# Nanobody substitutions against the tail terminator

Target, the tail terminator from Arthrobacter: MTVVYGSTGFRIRLLTAIGQYLGTAQVGRWMTSGTYLSTDTAITIDVLPATPDKGIAMTLYPVSDSLGTDTVIGLQLRIRGKANDRISDKDIVDRAFDALHGVNGITLDGIPIVLIEHKSGAALGPDGNNRLEHTANYYITLTRTGPNRDD

Starting nanobody, numbered sequentially along the chain: EVQLQASGGGLVQAGGSLRLSCAASGRTDSLAYMAWFRQAPGKEREFVTAIFWPVGPTSYTDSVKGRFTISRDNAKNTVYLEMNSLKPEDTAVYYCATIGIGYDYDPKRPENYDYWGQGTQVTVSS

All structures and binding effects here are computed, not measured.

## V55T and D104N

What happens when binder V55 (CDR2) becomes threonine and D104 (CDR3) becomes asparagine? The starting design has no reliable pose from which to read contacts.

Result: The predicted effect is strongly positive, and this candidate becomes the reference, the best design so far. T55 hydrogen-bonds to the target's D98 backbone and rests against A99 and V103. N104 lies against target R29 and hydrogen-bonds to the W30 backbone. These bonds may anchor both loops, though the pair's contributions are not separated here.

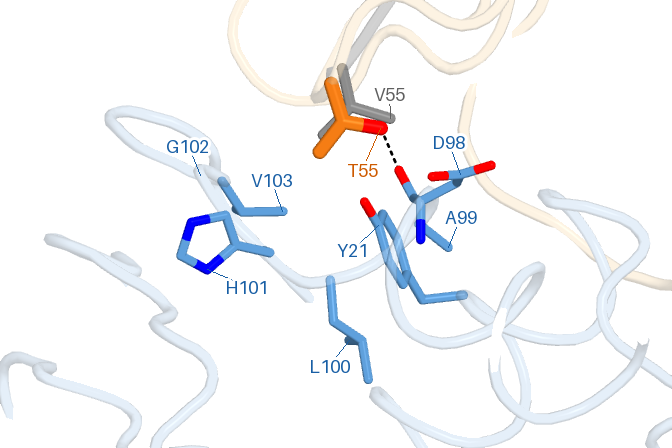
V55T near target D98, A99 and V103, with the old side chain gray, the new one orange and target residues blue. Here and below, any dashes link polar atoms that lie close in one sampled model; the discussion ignores those that don't recur across predictions.

## N104Y

Can tyrosine replace binder N104, which meets target R29 and the W30 backbone?

Result: The substitution is predicted to be very harmful. No reliable pose remains, perhaps because the ring cannot fit where the small amide bonds.

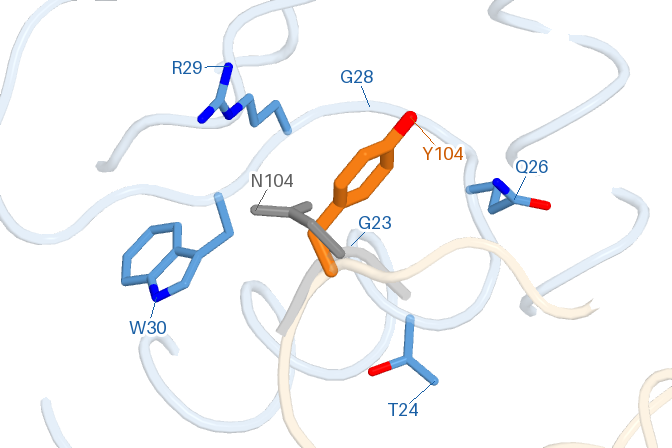
N104Y near target R29 and W30.

## D29N and G102H

What do these substitutions do together? Binder D29 (CDR1) hydrogen-bonds to target T107 through both backbone and side chain, while the backbone of G102 (CDR3) bonds to target T24.

Result: Their predicted effect is negative. The backbone bonds survive, but N29 lacks the side-chain bond. That loss may matter, although the bulkier H102 could also be responsible.

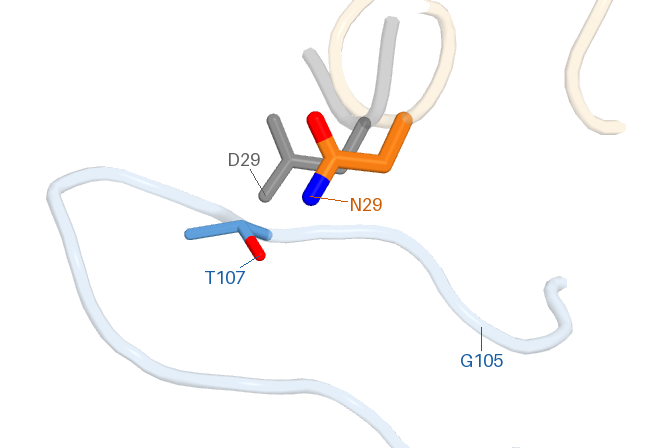
D29N near target G105 and T107.

## T55V

What if binder T55, bonded to the target's D98 backbone and touching A99 and V103, returns to valine?

Result: This reversal is predicted to be harmful. Valine still touches A99 and V103 but has no hydroxyl for the bond. Binder F52 and P57 also lose contact with target A99 and D98, respectively, suggesting that the hydroxyl helps seat CDR2.

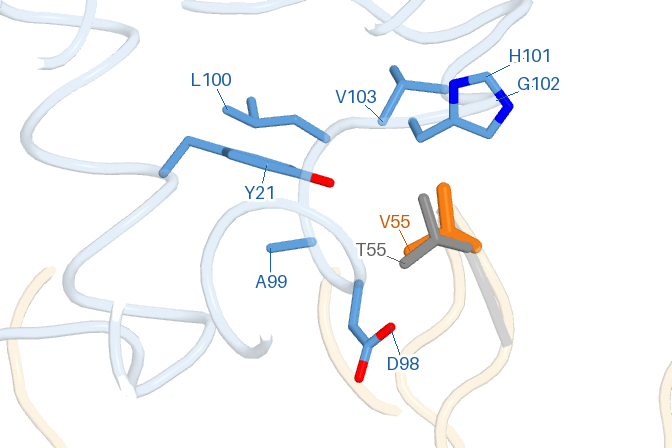
T55V near target D98, A99 and V103.

## Y103G

How does glycine fare in place of binder Y103 (CDR3), whose ring lies against target Q20 and W30?

Result: Y103G is predicted to be helpful and joins the reference. The backbone of G103 now hydrogen-bonds to both the backbone and side chain of target T24. Glycine's flexibility probably lets the loop approach this helix, outweighing the lost ring contacts.

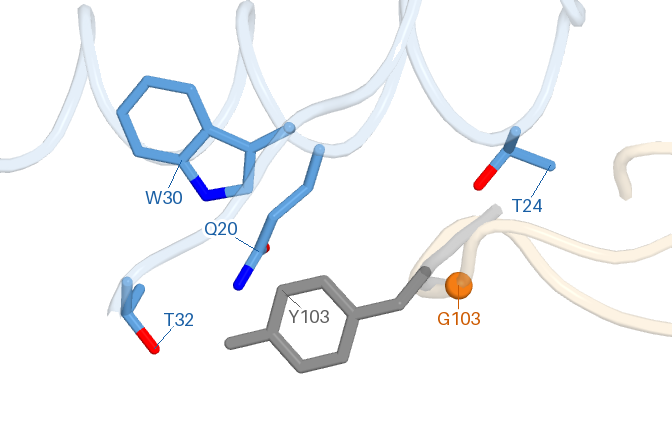
Y103G near target Q20, T24 and W30.

## F52Y and I101S

What follows from making these positions more polar? Binder F52 (CDR2) touches target Y21, A25 and A99, and I101 (CDR3) touches Y21 and L108.

Result: The predicted effect is strongly negative, with no dependable pose. Burying a hydroxyl or losing isoleucine's bulk could each disrupt this hydrophobic patch.

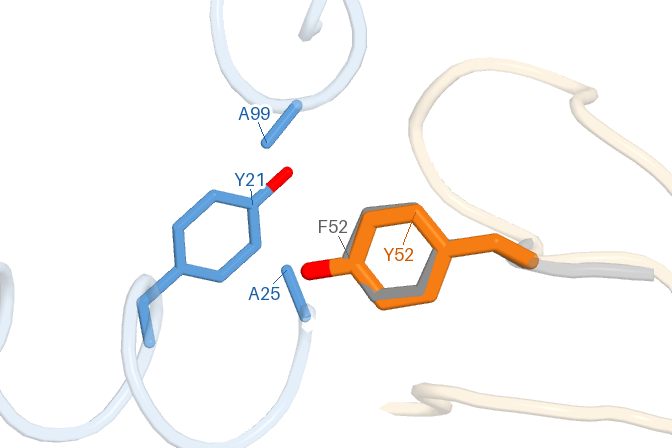
F52Y, laid onto the earlier design's pose, near target Y21, A25 and A99.

## G100L and Y105I

How do aliphatic side chains suit these CDR3 positions? Binder G100 only grazes target T24, while Y105 rests against it.

Result: The pair is predicted to be helpful, and both enter the reference. I105 keeps the T24 contact, and L100 has no persistent target partner. The contacts do not explain the gain or assign it to either substitution.

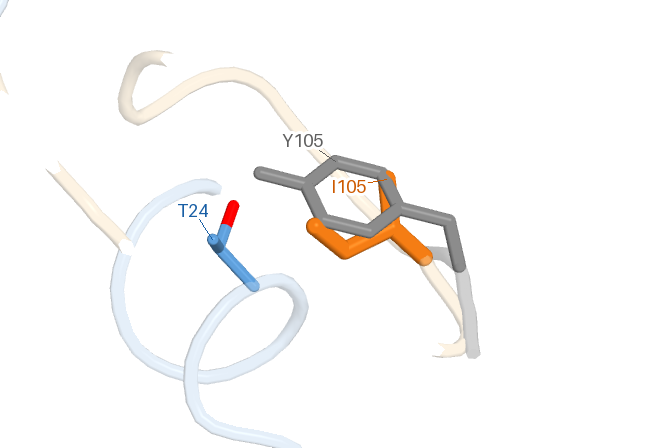
Y105I beside target T24.

## S30W and T55W

What happens with tryptophan at both sites? Binder S30 (CDR1) hydrogen-bonds to the target's T107 backbone, and T55 to the D98 backbone beside A99 and V103.

Result: This candidate's substitutions are predicted to be very harmful. The pose becomes unreliable. Each swaps a small hydroxyl-bearing side chain for a large ring system, so either might crowd the target.

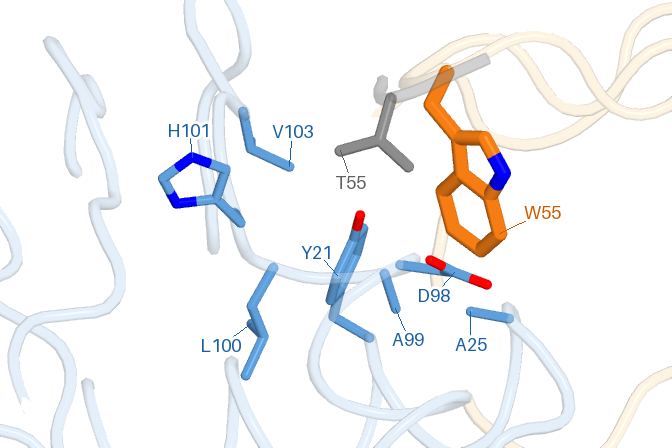
T55W near target Y21, D98, A99 and V103.

## A32Q and P57K

Do longer polar side chains suit these sites? Binder A32 (CDR1) brushes target T24, and P57 (CDR2) lies against target D98.

Result: The predicted effect is strongly negative, and no trustworthy pose emerges. Lysine could in principle pair with D98, but losing proline may loosen CDR2, or glutamine may lack room.

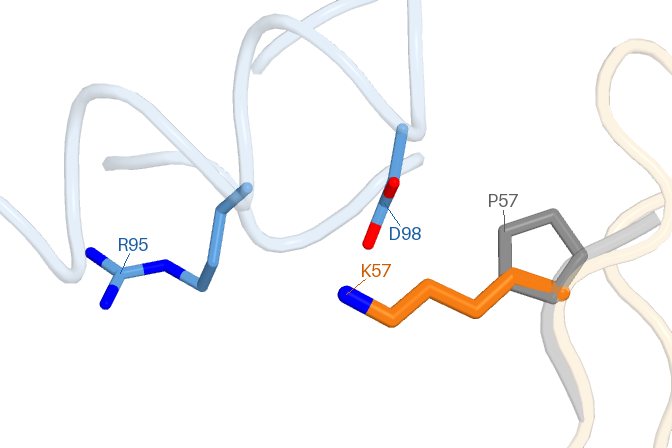
P57K, laid onto the earlier design's pose, near target R95 and D98.

## S30D and I105L

What do these modest changes in size do? Binder S30 bonds to the target's T107 backbone, and I105 sits against target T24.

Result: Together they are predicted to be very harmful. D30 loses the bond and only skims T107, while L105 just brushes target T24 and Q26. Aspartate cannot donate a hydrogen bond as serine does, and leucine branches differently from isoleucine; either could explain the decline.

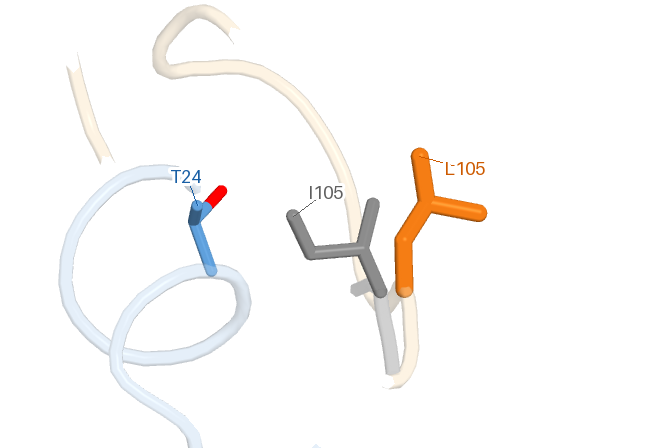
I105L beside target T24.

## T55V with the updated CDR3

With L100, G103 and I105 in the reference, can valine replace binder T55, which still meets target D98, A99 and V103?

Result: Again the predicted effect is negative. The nonpolar contacts persist without the D98 backbone bond, pointing once more to the hydroxyl.

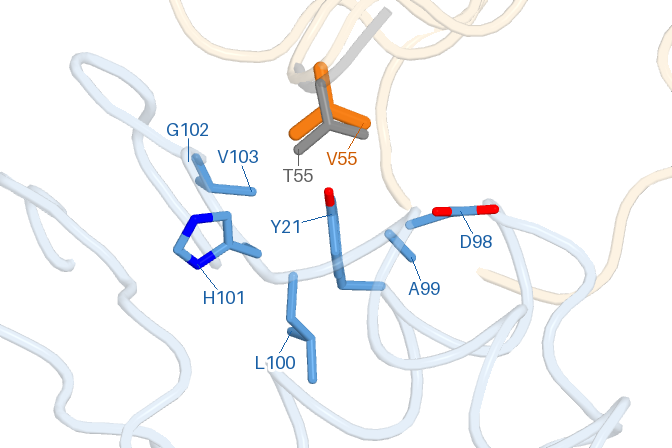
T55V near target D98, A99 and V103.

## P107Y

What does tyrosine do in place of binder P107 (CDR3), which touches target Q26?

Result: It is predicted to be harmless, but brings no clear gain and is not kept. Y107 also touches Q26, and the binder's I105 backbone gains a hydrogen bond to that residue. This site seems to accommodate either ring.

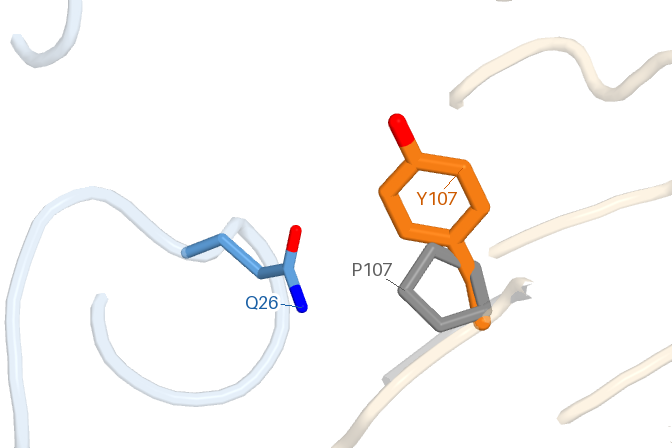
P107Y beside target Q26.

## P110E

Does a charge matter at binder P110 (CDR3), which has no lasting target contact?

Result: The predicted effect is neutral, so the reference stands. E110 also stays clear of the target, which probably explains the tolerance. Binder Y33 gains a hydrogen bond to target Q26 without evident benefit.

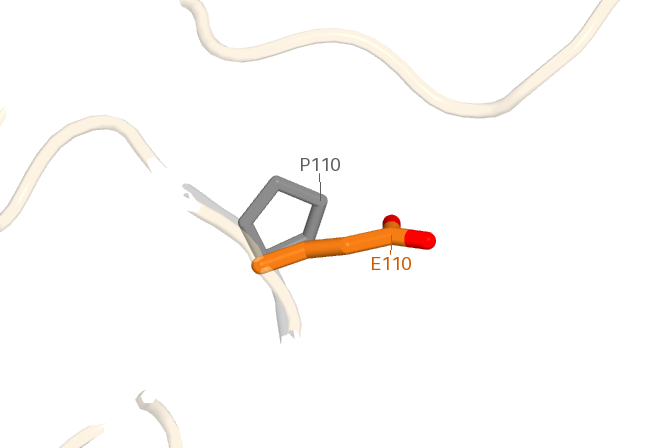
P110E, with no target residue close enough to be drawn.

## Y33G and F52N

What happens without these aromatic rings? Binder Y33 (CDR1) rests against target T24 and bonds to its backbone, while F52 contacts Y21, A25 and A99.

Result: Removing both is predicted to be very harmful. The model finds no dependable pose, plausibly because much of the surface covering the target's helices is gone. Their separate importance is unresolved.

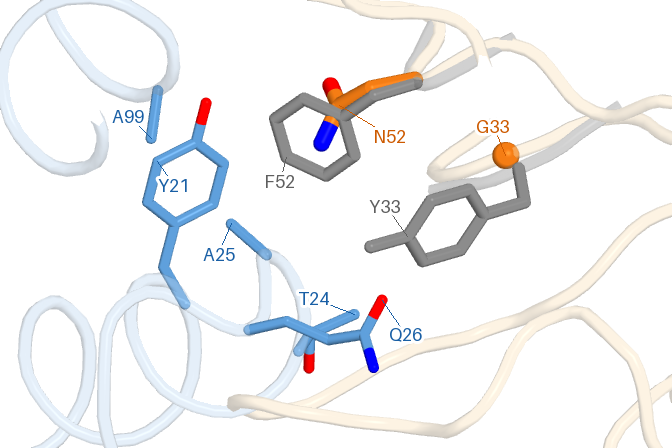
F52N and Y33G, laid onto the earlier design's pose, near target Y21, T24, A25 and A99.

## T55N

Can asparagine stand in for binder T55, with its bond to the target's D98 backbone and contacts with A99 and V103?

Result: The predicted effect is strongly negative. N55 keeps those interactions and adds a bond to the A99 backbone, but binder I105 loses contact with target T24. The amide may shift the binder's seating, so hydrogen bonding alone seems insufficient without threonine's compact, branched shape.

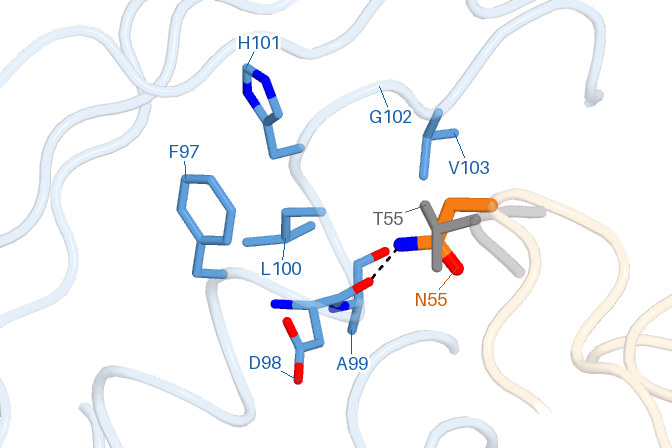
T55N near target D98, A99 and V103.

## What this target wants from a binder

The best design carries V55T, G100L, Y103G, D104N and Y105I. It has a confidently modelled interface and is predicted to be a large improvement on the start.

Final sequence: EVQLQASGGGLVQAGGSLRLSCAASGRTDSLAYMAWFRQAPGKEREFVTAIFWPTGPTSYTDSVKGRFTISRDNAKNTVYLEMNSLKPEDTAVYYCATILIGGNIDPKRPENYDYWGQGTQVTVSS

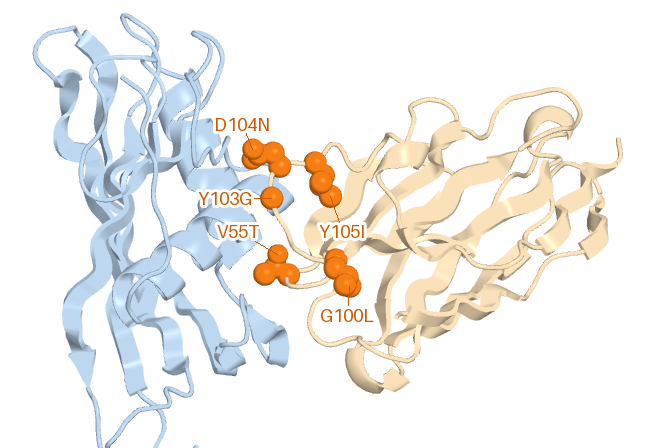
The final complex, with the target pale blue, the binder pale orange and side chains that differ from the start as orange spheres.

The predictions favor threonine at binder position 55, bonding to the target's D98 backbone while fitting against A99 and V103. In CDR3, they favor glycine at 103, whose backbone bonds to target T24, and asparagine over tyrosine at 104, beside target R29 and W30. L100 and I105 are supported only as a pair.

Other preferences rest on combined substitutions or modelled contacts. Hydrophobic F52, P54 and I101 surround target Y21, and P57 meets target D98. Binder Y33, G102 and I105 engage target T24, while the small, polar D29 and S30 bond to the target strand at T107.

The predictions argue against valine or asparagine at binder position 55, tyrosine at 103 or 104, and, more tentatively, stripping hydrophobic cover from the target's helices. Binder positions 107 and 110 appear more tolerant, and an extra hydrogen bond does not by itself improve predicted binding.